# Fitting a nanobody to the helical face of Csm2

This site poses a problem of mixed chemistry. Its helices set aliphatic and aromatic side chains beside acidic and basic ones, with a short polar loop at the edge, so a binder must cover greasy surface without stranding a charge. The target is Csm2, a CRISPR system Cms protein from Bacillota. All structures and outcomes here are computed, and none has been confirmed by experiment.

Target sequence: MKTINETNYVDKAEKAIRSLRDKAEQQRKGRGELKIVTTSKIRNLLAMTADIYNQVLRCQKDSLDEKLKGRMEYLRVRFMYECGRDDKDKLVTNFVNEAQILDVLKEINGSKKNYILFSRYMEALIAFHKYYGGKD

Starting nanobody: QVQLVESGGGLVQAGGSLRLSCAASGITLSDLSTAWYRQDPGKQRALVARIPPNGKTIYDDSVKGRFTISRDNAKNTVHLQMNSLKPEDTAVYYCNAIDVGEMRFYWGQGTQVTVSS

Predicted starting complex, target first:
């Protein structure tokens, strides 16, 4: 994968969350609540991937079959749909863009190893977001 | 109960060396992504070095070639060897561990490193 790898994905996740929070703070300009995606929302996005994750773990080869590849393309559509559902505040959109989620999903390219790395990246994003004070 | 305890900080002259140690209890560091962070006066914590479970270390560019992170699995400790110290290395240094699969963070209390010119 180009966007993340097994060595750097934790640090990439931290940088994405810090950048997301910095931009949200700049938009707030000291007025009102910080408008940022919730930890619970990120967990819900990860939960969308769980059934695919279980099927990927059962694969014996790194090259995933056509059914699983089709489900991954649908997963990309689901992420885009979730970005569109809250168009006014763009909380999910901003998260997905800062973490480069659509690029990461594309770079899975039918690889079991890359799907597992994507799942670990999502978990790292949740961990850092909660650590930096993300609300449930 | 999980605990990370740092030691080895102190005052040293520029060009000198220090070895920071972090002892862990309640968790197994070889299973985790462990790191040293620093907090400069008036700034947010920043990564200095990381050693993931696979052992492939990562360093901030400013410390490459001078600092070495290592893990002693038998003693459940992580270390930061700090050589060729500069006044700009002055900071509070924190031991960190992340359990990615459980989405949990652990931090030590911090140890002060002061490098005089």
């Amino acid at each position: 994968m180009k966007t993340i790898n097994e060595t750097n994905y934790v640090d990439k996740a931290e940088k994405a969350i810090r950048s997301l929070r910095d931009k949200a703070e700049q938009q707030r300009k000291g007025r009102g609540e910080l408008k940022i995606v919730t930890t619970s929302k990120i967990r819900n996005l990860l939960a969308m991937t769980a059934d695919i994750y279980n099927q990927v773990l059962r694969c014996q080869k790194d090259s995933l079959d056509e059914k699983l590849k089709g489900r991954m393309e649908y997963l990309r559509v689901r992420f885009m749909y979730e970005c569109g559902r809250d168009d006014k505040d763009k909380l999910v959109t901003n998260f997905v863009n800062e973490a480069q989620i659509l690029d990461v999903l594309k770079e899975i390219n039918g690889s079991k190893k890359n799907y597992i790395l994507f799942s670990r990246y999502m978990e790292a994003l949740i961990a850092f977001h909660k650590y930096y004070g993300g609300k449930d | 109960q999980v605990q990370l305890v740092e030691s080895g900080g102190g005052l040293v002259q520029a060009g000198g060396s220090l070895r920071l140690s972090c002892a862990a209890s309640g968790i197994t560091l070889s299973d985790l992504s462990t790191a040293w962070y620093r907090q400069d006066p008036g700034k947010q914590r920043a990564l200095v070095a990381r050693i993931p479970p696979n052992g492939k270390t990562i360093y901030d560019d400013s410390v490459k070639g001078r600092f070495t992170i290592s893990r002693d699995n038998a003693k459940n400790t992580v270390h930061l060897q700090m050589n060729s110290l500069k006044p700009e290395d002055t900071a509070v240094y924190y031991c960190n561990a992340i359990d990615v699969g459980e989405m949990r963070f652990y931090w030590g209390q911090g140890t002060q490193v002061t490098v005089s010119s």

Numbering runs sequentially along each chain, without an antibody scheme. At the start, the binder's CDR3 lies across the target's helical surface around Ala124 and Phe128, CDR2 meets Thr7, Asn8, Val10 and Asp11, and the framework hydrogen-bonds to Glu14, Arg18 and Tyr131.

## Trial 1: I58F + G101Y

Checked in silico, I58F + G101Y looks like a large downgrade from the starting design. Binder Ile58 in CDR2 packs against target Thr7 and Asn8, while Gly101 in CDR3 only grazes Glu123. With two added rings, no reliable pose emerges. Crowding is plausible, but either substitution could be responsible.

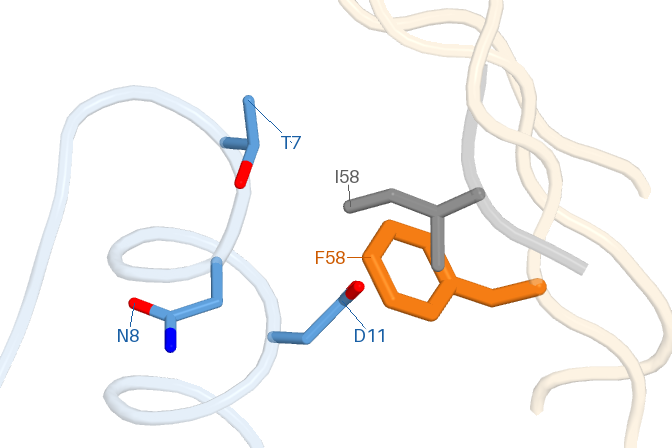
I58F near target Thr7, Asn8 and Asp11, with the old side chain gray, the new one orange and target residues blue. Dashes in these pictures mark polar contacts in a single prediction; the text goes by what most predictions agree on, which may be fewer bonds.

## Trial 2: S33T

Taken on its own, S33T is predicted to favor binding and becomes the running best. Ser33 in CDR1 hardly reaches target Val10, whereas threonine packs against it, probably through its extra methyl group. Binder Arg50 also gains a salt bridge to target Glu14, which may share the credit.

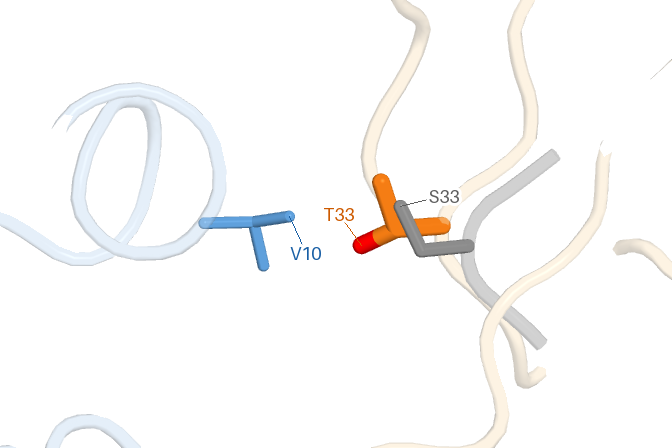
S33T beside target Val10.

## Trial 3: F105W

Once F105W is made, the predicted interaction is badly undermined. Tryptophan keeps this CDR3 position's packing on target Ala127, Phe128 and Tyr131, and adds a hydrogen bond to the Ala127 backbone. Elsewhere, binder Pro52 loses contact with target Thr7. The larger ring may shift the binder, but the contacts do not explain so large a loss.

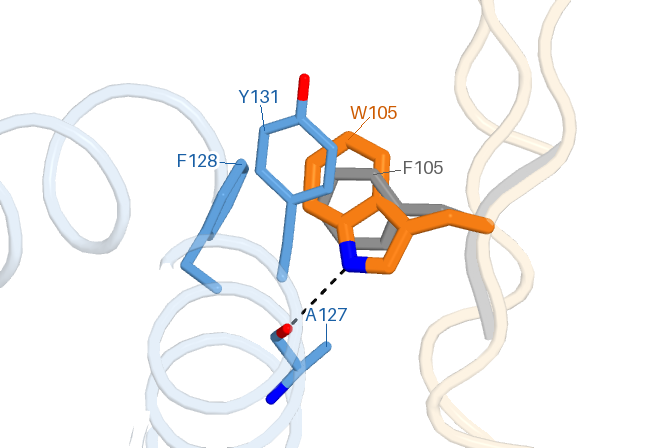
F105W against target Ala127, Phe128 and Tyr131.

## Trial 4: R50Y

In silico, R50Y looks far worse than the running best. Arg50 in CDR2 packs on target Val10 and forms salt bridges with Asp11 and Glu14. Neutral tyrosine cannot replace that charge pairing, which may be why no dependable pose is found.

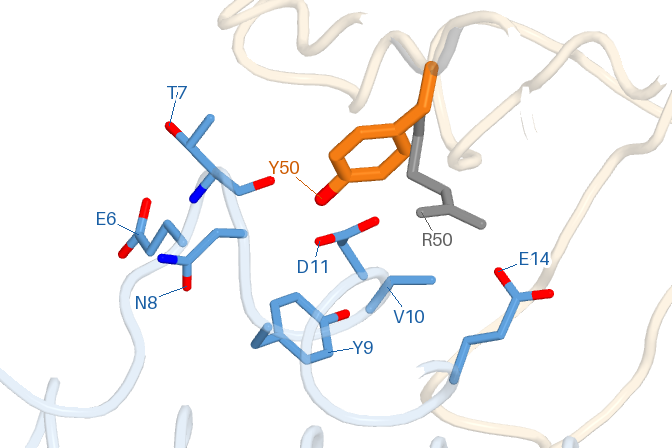
R50Y laid onto the earlier design's pose, near target Val10, Asp11 and Glu14.

## Trial 5: T33S + V100I

Taken together, T33S + V100I is predicted to disfavor binding strongly, leaving the pose uncertain. The first substitution removes the methyl gained beside target Val10. The second enlarges CDR3's Val100, which nestles among target Tyr9, Arg120, Glu123 and Ala124. This trial cannot separate their effects.

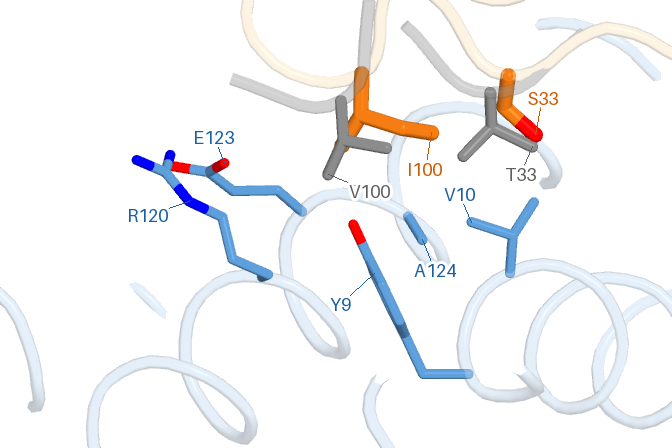
T33S + V100I among target Tyr9, Val10, Arg120, Glu123 and Ala124.

## Trial 6: R50T

With R50T in place, the modelled interaction is severely weakened and has no trustworthy pose. Threonine is short and uncharged, so it cannot bridge target Asp11 and Glu14. Since a large and a small neutral replacement both fare badly, arginine's charge and reach are the likely requirements.

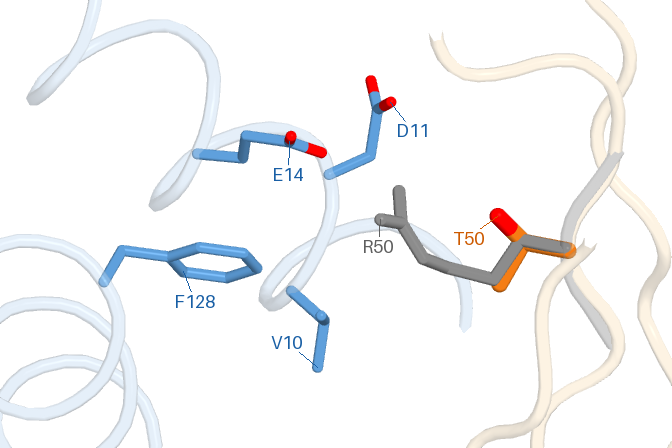
R50T laid onto the earlier design's pose, near target Val10, Asp11, Glu14 and Phe128.

## Trial 7: V100N

Checked computationally, V100N looks like a steep downgrade, with no settled pose. Asparagine is close to valine in size but brings a polar amide. The target's Tyr9, Ala124 and the carbon stems of Arg120 and Glu123 may offer too little to repay stripping water from that amide.

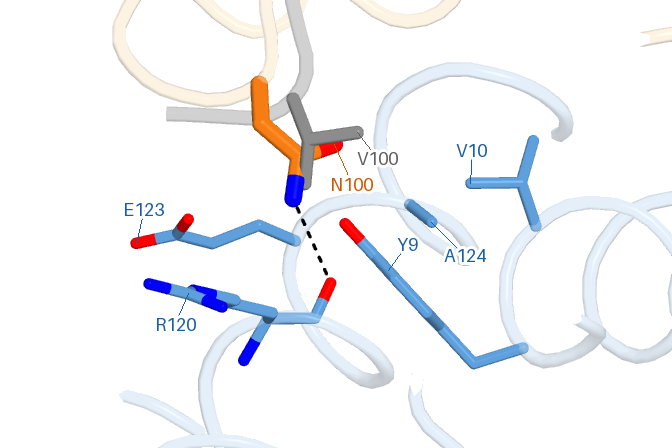
V100N near target Tyr9, Arg120, Glu123 and Ala124.

## Trial 8: N54H

By itself, N54H is predicted to disfavor binding heavily. Asn54 in CDR2 hydrogen-bonds to Thr7 in the target's loop, and the variant cannot be placed reliably. Histidine can form hydrogen bonds too, but its bulkier ring may not suit the geometry.

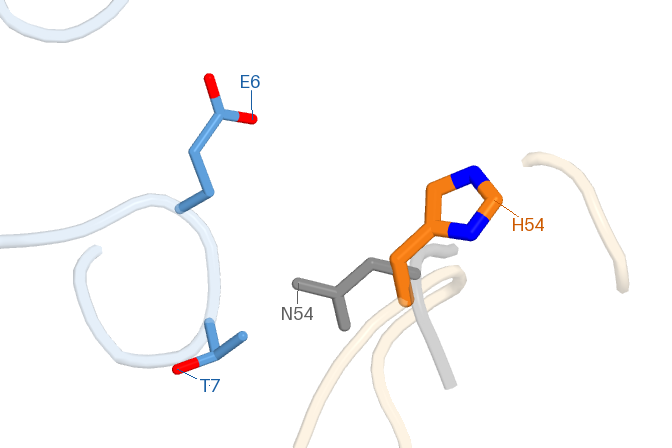
N54H beside target Glu6 and Thr7.

## Trial 9: G101L + F105Y

Once G101L + F105Y is made, the predicted interaction is greatly weakened and the pose becomes unclear. Leucine adds bulk where binder Gly101 skims target Glu123, and tyrosine adds a hydroxyl to the ring resting on Ala127, Phe128 and Tyr131. Either could disturb CDR3.

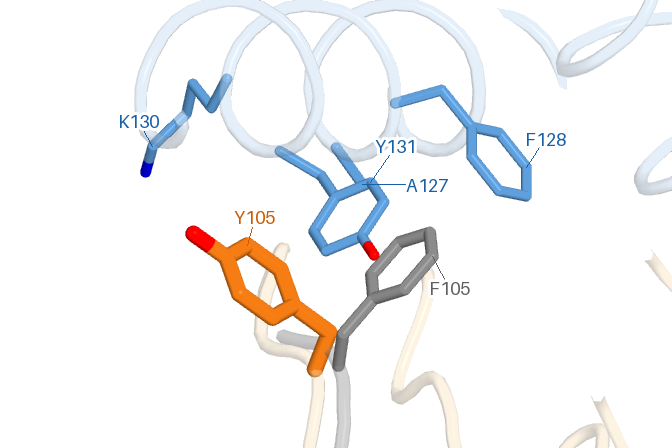
F105Y near target Ala127, Phe128, Lys130 and Tyr131.

## Trial 10: V100I

In silico, V100I looks like a major downgrade, again without a reliable pose. Binder Thr33 is retained this time, so isoleucine alone is enough to produce a loss like that of trial 5. It adds just one carbon, suggesting little spare room between target Tyr9 and Ala124.

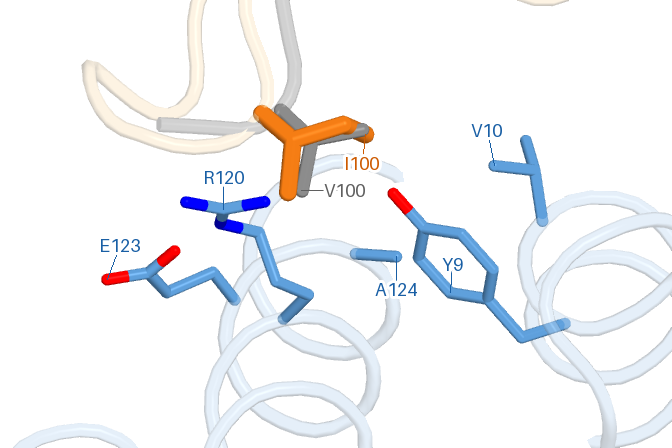
V100I among target Tyr9, Arg120, Glu123 and Ala124.

## Trial 11: G101Y

Taken alone, G101Y is predicted to disfavor binding. Tyrosine packs on target Arg120 where glycine only brushed Glu123, but that gain may not repay the loss of glycine's backbone freedom. The setback is milder than in trial 1, hinting that I58F contributed there.

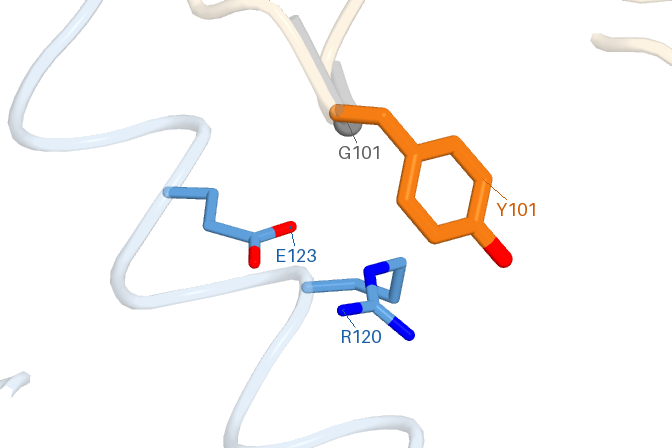
G101Y beside target Arg120 and Glu123.

## Trial 12: I98L + V100L

After I98L + V100L, the modelled interaction is sharply undermined, and no convincing pose remains. Both substitutions keep CDR3 hydrophobic, but one moves the branch point of the side chain on target Phe128 and the other lengthens the one beside Tyr9 and Ala124. Earlier trials cast suspicion on the second.

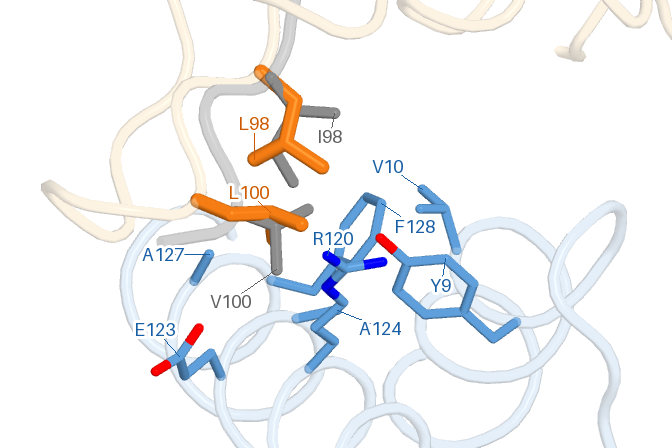
I98L + V100L near target Tyr9, Val10, Ala124 and Phe128.

## Trial 13: I98L

Checked in silico, I98L looks like an upgrade and becomes the running best, joining S33T. Isoleucine packs only on target Phe128, while leucine also reaches Val10, apparently because it branches farther from the backbone. This points to V100L as the problem in trial 12.

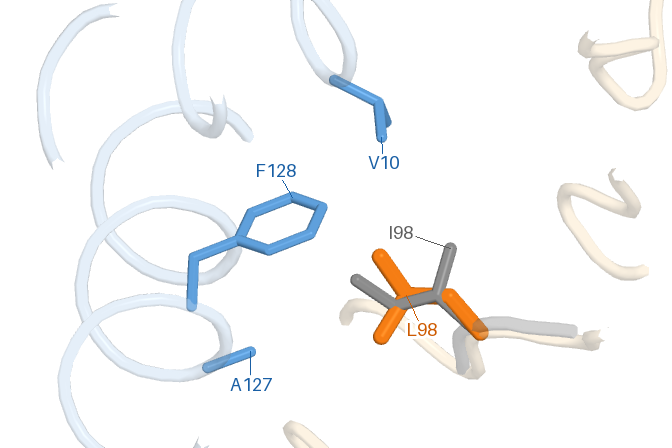
I98L near target Val10, Ala127 and Phe128.

## Trial 14: K56N + L98F

As a pair, K56N + L98F is predicted to favor binding, and both enter the running best. In CDR2, Asn56 keeps lysine's packing on target Thr7 and adds a hydrogen bond to it. Phe98 holds Val10 and Phe128 and extends to Ala124 and Ala127, whose small side chains plausibly leave room for a ring. Binder Arg50 gains packing on target Asp11, while Val100 loses Glu123. Neither substitution can be credited separately.

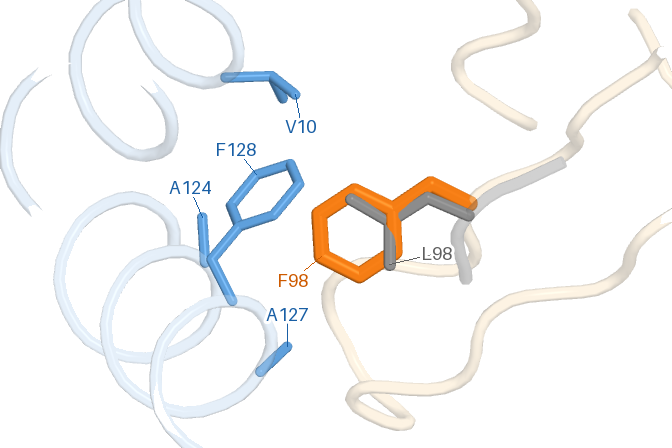
L98F against target Val10, Ala124, Ala127 and Phe128.

## Trial 15: N54D + G101D

Once N54D + G101D is made, the predicted interaction is much weaker. Binder Asp54 keeps the hydrogen bond to target Thr7. Asp101 forms a salt bridge with target Arg120 but sits close to Glu123, a like charge. The binder also loses Asn56's hydrogen bond to Thr7, Phe98's packing on Phe128 and Val100's on Ala124. Repulsion may unsettle the interface, though neither aspartate is tested alone.

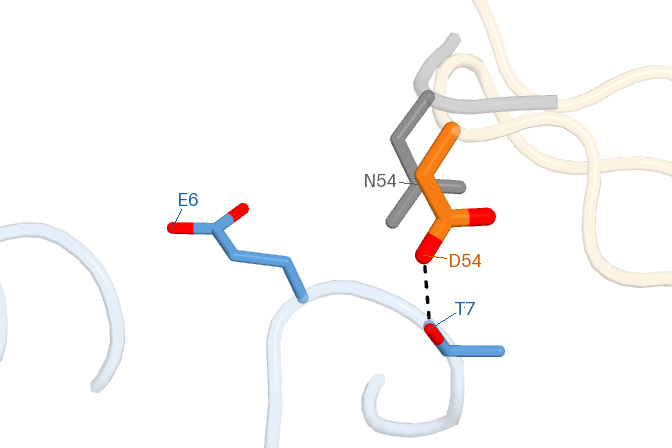
N54D beside target Glu6 and Thr7.

## Trial 16: T33V + F98W

Checked computationally, T33V + F98W looks like a large step down, with no credible pose. Valine removes the hydroxyl from binder Thr33, and tryptophan may overfill the space Phe98 occupies. Both positions meet target Val10, and the blame cannot be divided.

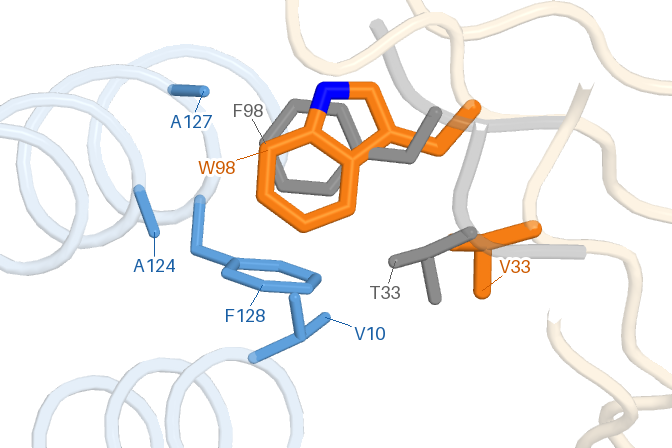
T33V + F98W near target Val10, Ala124, Ala127 and Phe128.

## Trial 17: R50H

On its own, R50H is predicted to disfavor binding strongly, and the pose is unresolved. Histidine is shorter than arginine and mostly uncharged at neutral pH, so it probably cannot sustain the salt bridges to target Asp11 and Glu14.

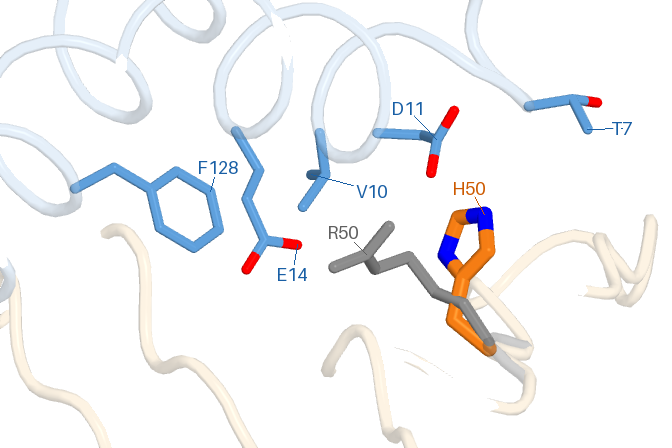
R50H laid onto the earlier design's pose, near target Val10, Asp11 and Glu14.

## The overall best design

The best design comes from trial 14 and carries S33T + K56N + I98F relative to the start. It is predicted to bind far better than the starting nanobody, and its interface is modelled with confidence.

Final nanobody: QVQLVESGGGLVQAGGSLRLSCAASGITLSDLTTAWYRQDPGKQRALVARIPPNGNTIYDDSVKGRFTISRDNAKNTVHLQMNSLKPEDTAVYYCNAFDVGEMRFYWGQGTQVTVSS

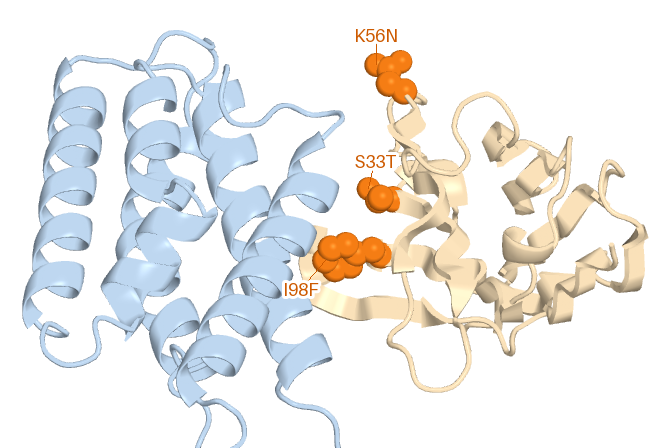
The whole final complex, with the target pale blue, the binder pale orange and side chains that differ from the start as orange spheres.

## What this target wants from a binder

The predictions favor closely fitted hydrophobic side chains on the helical face. At binder position 98, leucine improves on isoleucine, and phenylalanine, introduced alongside Asn56, spans target Val10, Ala124, Ala127 and Phe128. Thr33 adds packing on Val10. Position 100 favors valine's small, nonpolar shape, and position 105 phenylalanine against Ala127, Phe128 and Tyr131.

Around that core, the predictions favor Arg50 pairing with target Asp11 and Glu14, and neutral asparagines at 54 and 56 hydrogen-bonding to Thr7. The binder's Tyr37, Gln44, Met103 and Trp107 also contact the target but go untested.

The changes to avoid, by these predictions, are losing the arginine at 50, adding size or polarity at 100, and placing histidine at 54, tyrosine at 101 or tryptophan at 105. No variant replacing Gly101 improves the design, and an extra hydrogen bond or salt bridge does not guarantee a predicted gain, especially when other contacts are lost with it.